# Binder swaps against a bacterial DUF6036 domain-containing protein

Target sequence, possibly a single domain: MITLEKLSSFCNVLNQNGVKYILIGGCAVILHGLERPTYDIDFLIENTEENINRIKKALLTYLDVDTVKEITPDMFRKYKVVRVGLGDYYVDFMTQIGDVDYKVAESDAYIEKINNVEIPVAGLDTMIKLKQGFPESDIKDRLFLEGKKHYLKEKEENKNPTI

Starting minibinder: RAILYLMFRANKKITREEAEEFFEEFPNLEIEIFDDDDGGIEVMVGPRSSNEETDEEVFDPEQLDEIYDYFQ

This is the structural model for those sequences.
């Protein structure tokens, strides 16, 4: 199970290497306020050879050079998810999910600070887009996020009631 | 347990049973098949730890290409 310590420690290594990433998936849903277990850390990354090379340098903190060399920029074009096992947890890298890439997600991303580590997290509208049409667990997350959006919209409208 | 997994969506109509039968030919791989909301499937592939060497679990790139192409 992913802890805030594991999350912040990994993101700190990404930050130290200048990686362009945005936290998505279960960890991001948790940070938006849905308490549930999650077992991997999911990232949406900028799909450039430069950024992928920075990810590979960050991964040298955890993996040996031969394993890191197996990861190529071509994999990020070809495969939906590039998953890396880091002992007792997984880290998932994605460049595109439906119509959402790093640039789209960056537009409403926000910074969450965990254990003094700044983590860019996908915004509410982006998270809702990411959860559309996915497995049943994603349906529950999507319903939570849509409910939060509706609540926040009603809260703003109730400051200026029409009734 | 594999260190690197690659996930892709089947771009043609393939049932779970057909995919499982195809993967019987690849006992050196760790495979997980997911049903999609649209009735399609997604596949996650990693090298199986059949190689008891001390280093890494590494893909055979030609085998990986064969698998990817089968699902396209």

All structures and binding effects here come from computation, not measurement.

## Arg1 to Tyr

Binder Arg1 lies against target Tyr90 and hydrogen-bonds to it. Logged the swap to Tyr. Predicted affinity: worsened, so the starting design remains the template. Tyr1 only grazes target Gly85 and Gly87, and losing the Tyr90 contact may be the cost.

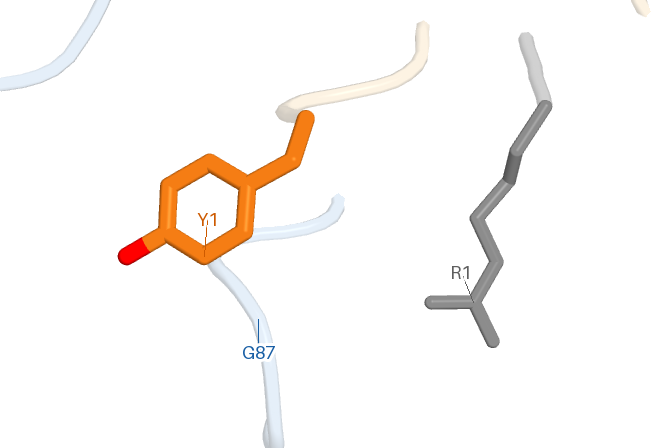
Arg1 to Tyr near target Gly87, with the old binder overlaid on the new pose, the old side chain gray, the new one orange and the target residue blue. These views use one predicted model apiece and draw its polar contacts as dashes; the description keeps to bonds found in a majority of the models.

## Met44 to Asp

Met44, on the binder's third strand, rests against target Arg83. Swapping it to Asp is likely detrimental to binding, and the template stands. No reliable pose emerges, so contacts cannot explain the loss.

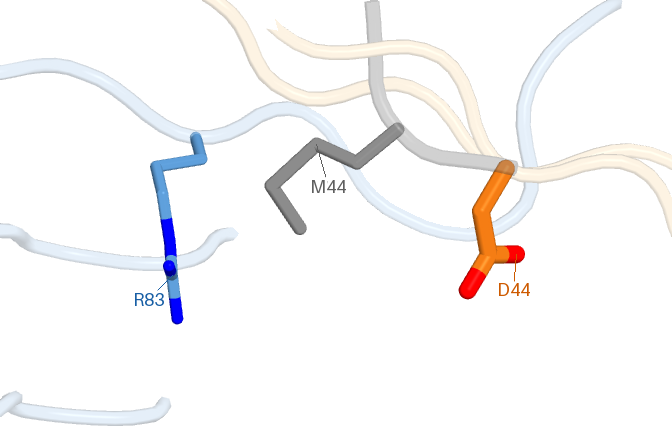
Met44 to Asp, with target Arg83.

## Phe59 to Met

Binder loop residue Phe59 hydrogen-bonds through its backbone to target Glu70. Once Met is introduced, predicted binding is neither tighter nor weaker, and Phe stays. Met59 makes no lasting target contact, suggesting that this bond is dispensable.

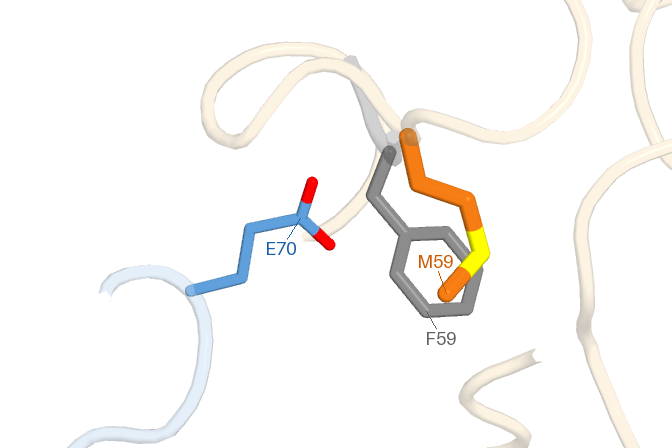
Phe59 to Met, with target Glu70.

## Leu6 to Glu and Leu64 to Arg

Leu6, on the binder's first strand, sits against target Met75, Tyr79 and Val82. Leu64, on its second helix, also meets Tyr79. The swaps to Glu and Arg yield a binder expected to grip less firmly, and both are dropped. The pose is uncertain. Charges plausibly suit this hydrophobic patch poorly, but neither swap is tested alone.

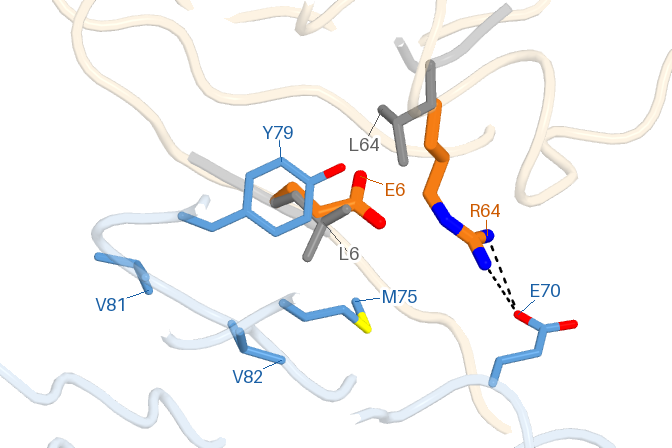
Leu6 to Glu and Leu64 to Arg, with target Met75, Tyr79 and Val82.

## Arg9 to Glu

Binder Arg9, on the first strand, has no stable target contact. Logged the swap to Glu. Predicted affinity: improved, making this variant the template. Glu9 forms a salt bridge with target Lys80, although binder Glu42 loses its packing against that lysine. Replacing a like charge with an opposite one probably explains the gain.

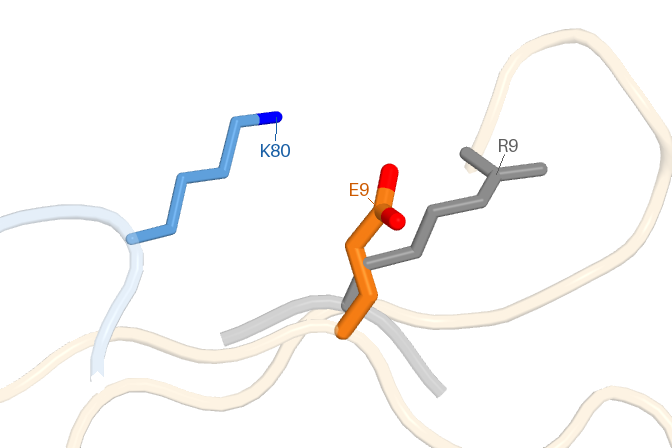
Arg9 to Glu, with target Lys80.

## Met7 to Ile and Ser50 to Glu

Binder Met7 pairs its backbone with target Lys80 and Val81 and leans on Val81, while binder loop residue Ser50 has no regular target partner. Together, the swaps to Ile and Glu are likely beneficial for binding, and both enter the template.

Ile7 keeps those contacts and also reaches target Arg83, and binder Glu9 now nestles against Lys80. Glu50 remains unengaged. The branched, strand-favoring Ile is the more plausible contributor, though its effect is not isolated.

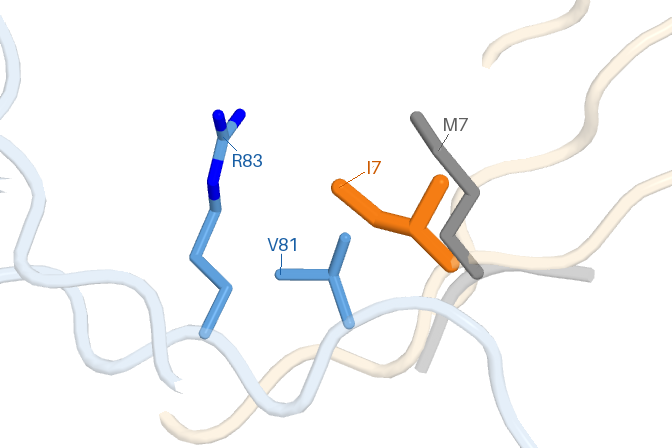
Met7 to Ile, with target Val81 and Arg83.

## Asp37 to Ser

Binder loop residue Asp37 touches target Phe134. With Ser introduced, modelled binding is about as tight as before, and Asp stays. Ser37 still meets Phe134, so this contact apparently needs no charge.

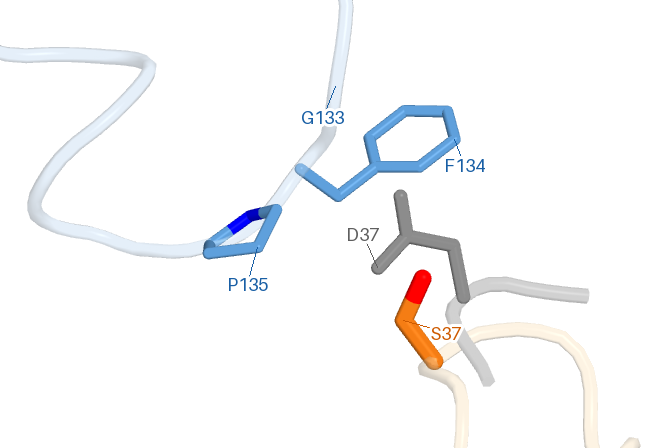
Asp37 to Ser, with target Gly133, Phe134 and Pro135.

## Ile3 to Phe and Asp37 to Ser

Binder Ile3 shares a backbone hydrogen bond with target Gly85, and binder Asp37 lies against target Phe134. The swaps to Phe and Ser yield a binder predicted to grip about as firmly, leaving the template unchanged. Both contacts survive, which may explain the tie, and Ser37 also reaches target Pro135.

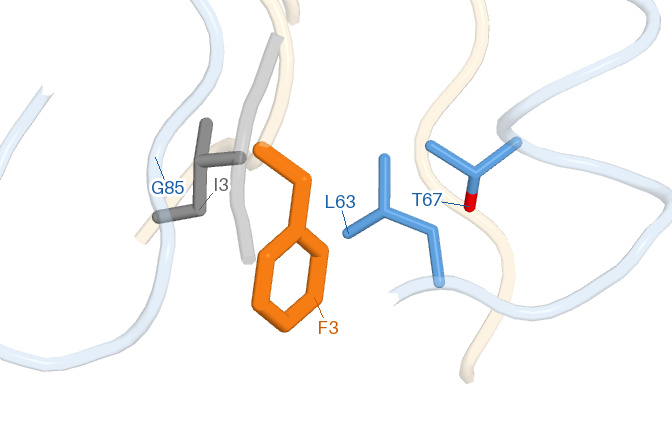
Ile3 to Phe, with target Leu63, Thr67 and Gly85.

## Leu6 to Trp and Phe59 to His

Binder Leu6 contacts target Met75, Tyr79 and Val82, while binder Phe59 now only brushes target Glu70. Logged the swaps to Trp and His. Predicted affinity: greatly worsened, and neither is kept.

Trp6 extends its contacts to target Glu70 and Ile71, and His59 hydrogen-bonds to Glu70. However, binder Val58 loses Glu70, and binder Asp37 leaves target Phe134 and sits near the like charge of target Asp138. The bulky indole may shift the binder unfavorably, though His59 could share the blame.

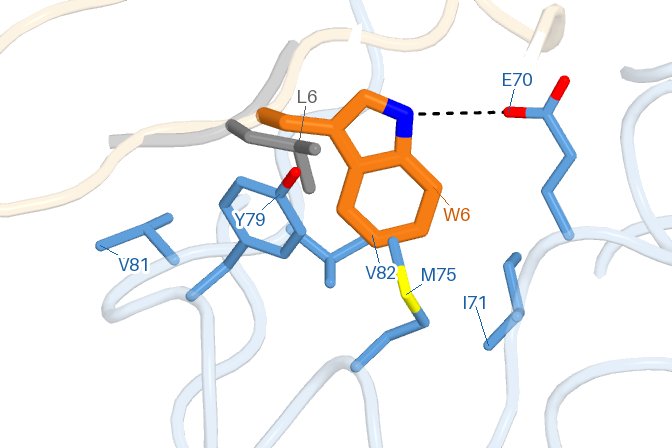
Leu6 to Trp, with target Glu70, Ile71, Met75, Tyr79 and Val82.

## Arg1 to His and Leu6 to Pro

In this template, binder Arg1 just skims target Gly85, and binder Leu6 covers the target's Met75, Tyr79 and Val82 patch. The swaps to His and Pro are likely very detrimental to binding and are discarded. No dependable pose is available. Proline lacks a backbone NH and could distort the first strand, but its effect cannot be separated from that of His1.

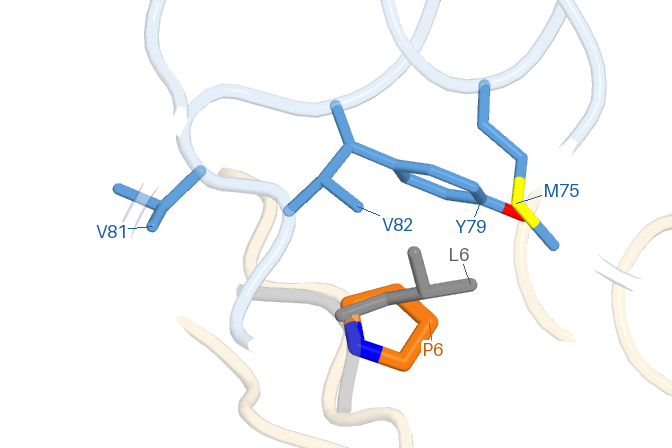
Leu6 to Pro, with target Met75, Tyr79, Val81 and Val82.

## Met44 to Glu and Phe59 to Tyr

Binder Met44 lies along target Arg83, and binder Phe59 grazes target Glu70. Once Glu and Tyr are introduced, the design becomes a weaker binder by prediction, so the template holds.

Glu44 forms a salt bridge with Arg83. Tyr59 touches target Met75 and bonds through its backbone to Glu70, while binder Tyr68 loses target Tyr79. Since Asp44 also fares poorly, Met's nonpolar contact may be worth more than a charge pair, although Tyr59 confounds the comparison.

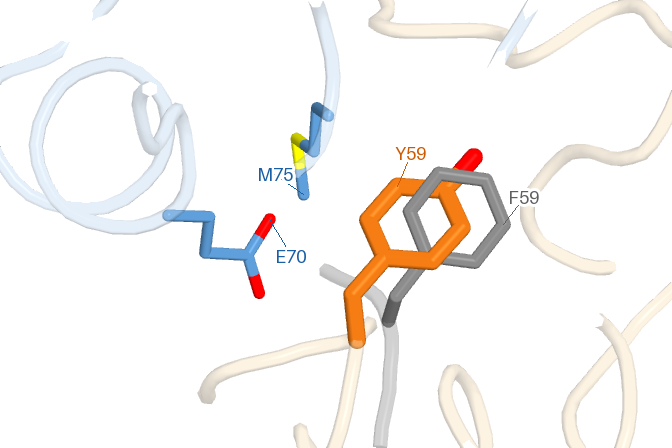
Phe59 to Tyr, with target Glu70 and Met75.

## Ile3 to Phe

Binder Ile3, backbone-bonded to target Gly85, now changes alone. The swap to Phe yields a binder expected to hold the target less firmly, and Ile stays. The backbone bond persists, while target Tyr79 gains a hydrogen bond with the backbone of binder Leu64 and loses binder Tyr68. These contacts do not clearly explain why Phe3 is tolerated alongside Ser37 but not alone.

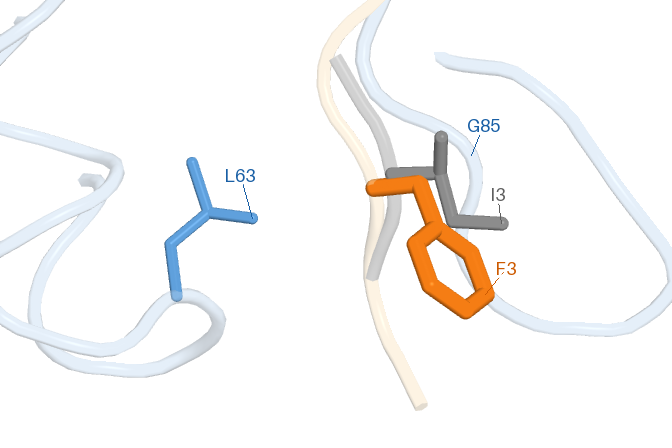
Ile3 to Phe, with target Leu63 and Gly85.

## Ile7 to Ala and Phe59 to Tyr

The side chain of binder Ile7 meets target Val81 and Arg83, and binder Phe59 lightly touches target Glu70. Logged the swaps to Ala and Tyr. Computed affinity: much worse, and both are dropped.

Ala7 retains the backbone bonds and Val81 but falls short of Arg83, while Tyr59 settles against Glu70. Reduced side-chain coverage at position 7 is a plausible cause, though both variants carrying Tyr59 lose ground.

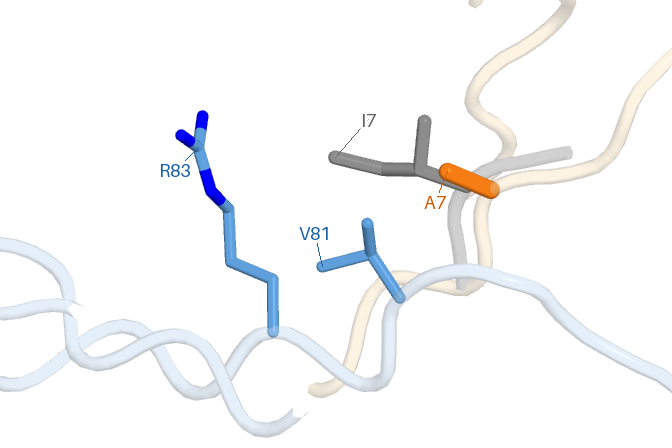
Ile7 to Ala, with target Val81 and Arg83.

## Ala2 to Ser and Val58 to His

In the binder's loops, Ala2 touches target Leu63 and Val58 touches target Glu70. The swaps to Ser and His are likely beneficial for binding, and both join the template.

Ser2 has no persistent target contact. His58 stays against Glu70 and adds a hydrogen bond to it, and binder Glu57 reaches target Thr67. Giving the carboxylate a polar partner may drive the gain, but the swaps are only tested together.

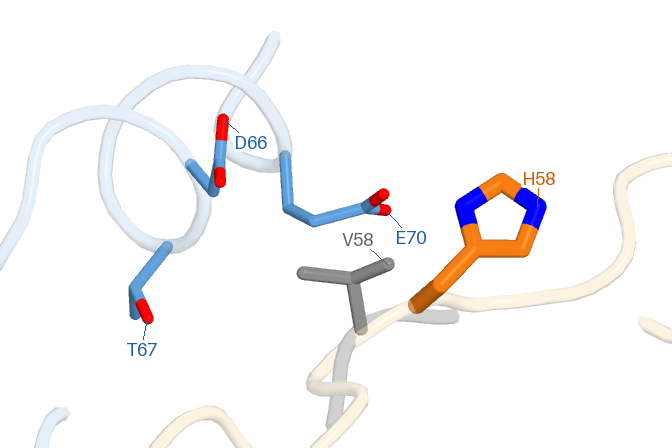
Val58 to His, with target Asp66, Thr67 and Glu70.

## Leu6 to Phe and His58 to Arg

Binder Leu6 now rests on target Met75 and Tyr79, and binder His58 hydrogen-bonds to target Glu70. Once Phe and Arg are introduced, predicted binding becomes far weaker, and neither is carried forward.

Phe6 adds target Val82, and Arg58 trades Glu70 for a salt bridge with target Asp66. Binder Ile3 loses target Leu63 and Thr67, and binder Leu4 loses Glu70. As with Trp, a ring at position 6 may displace neighboring residues, and losing the His58 bond may compound this.

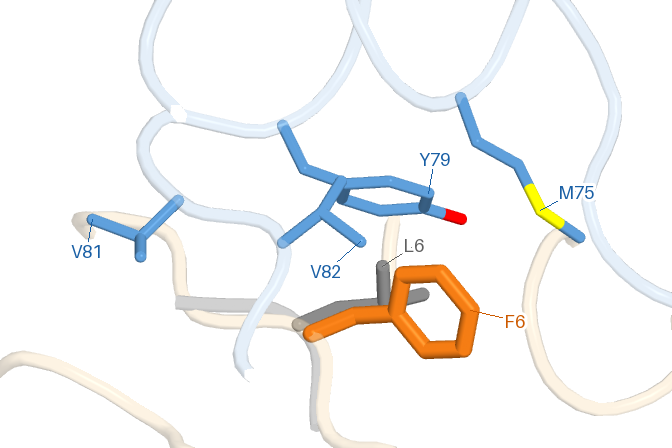
Leu6 to Phe, with target Met75, Tyr79, Val81 and Val82.

## Leu4 to Arg and Phe59 to Met

Binder Leu4 sits against target Glu70 and Ile71. Binder Phe59 touches target Met75 and bonds through its backbone to Glu70. The swaps to Arg and Met yield a binder modelled to grip far less firmly, so the template stands.

Arg4 keeps both neighbors and forms a salt bridge with Glu70, which Met59 scarcely reaches. Binder Ile3 loses target Leu63 and Thr67, and binder Ile7 loses target Arg83. Met59 alone is neutral on an earlier template, so the likelier cause is the long, charged Arg4 unsettling the strand.

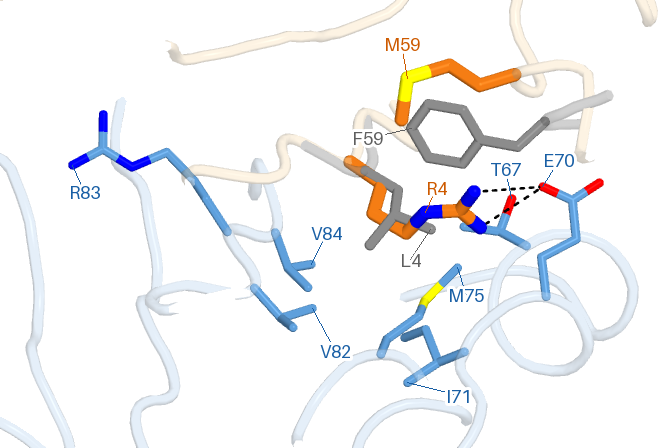
Leu4 to Arg and Phe59 to Met, with target Thr67, Glu70, Ile71, Met75 and Arg83.

## The final template

The best design carries Ala2 to Ser, Met7 to Ile, Arg9 to Glu, Ser50 to Glu and Val58 to His. It is predicted to bind far better than the start, with a confidently modelled interface.

Final sequence: RSILYLIFEANKKITREEAEEFFEEFPNLEIEIFDDDDGGIEVMVGPRSENEETDEEHFDPEQLDEIYDYFQ

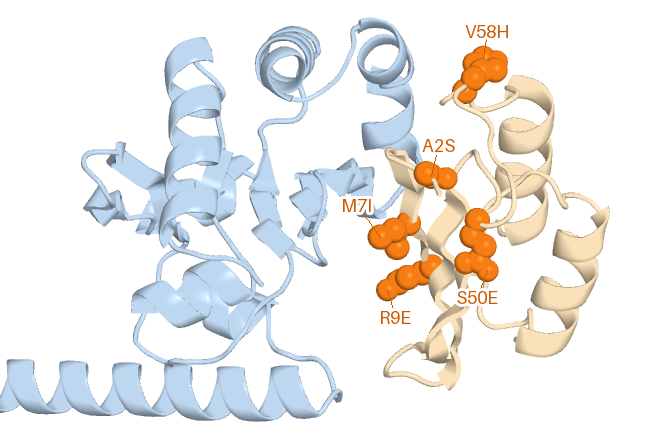
The final complex, with the target pale blue, the binder pale orange and the changed side chains as orange spheres.

## What the predictions favor

The predictions favor a binder whose Ile3, Tyr5 and Ile7 pair with the target backbone at Gly85, Arg83, Val81 and Lys80. Medium-sized aliphatic side chains suit this stretch: Ile3 against target Leu63, Leu4 against target Ile71, Leu6 against target Met75 and Tyr79, and Ile7 across target Val81 and Arg83. Binder Tyr5, Phe8 and Tyr68 add aromatic contacts, though none is varied.

Around that core, the models prefer an acid at binder position 9 for target Lys80, Met at 44 for target Arg83, and probably His at 58 for target Glu70. Binder position 37 tolerates Ser, and 59 tolerates Met in the starting design.

The predictions disfavor Tyr at binder position 1, Phe alone at 3 and acids at 44. Paired swaps also argue against Arg at 4, Ala at 7, and Glu, Pro or aromatic rings at 6. A new salt bridge does not appear to compensate for disturbed packing along the strand.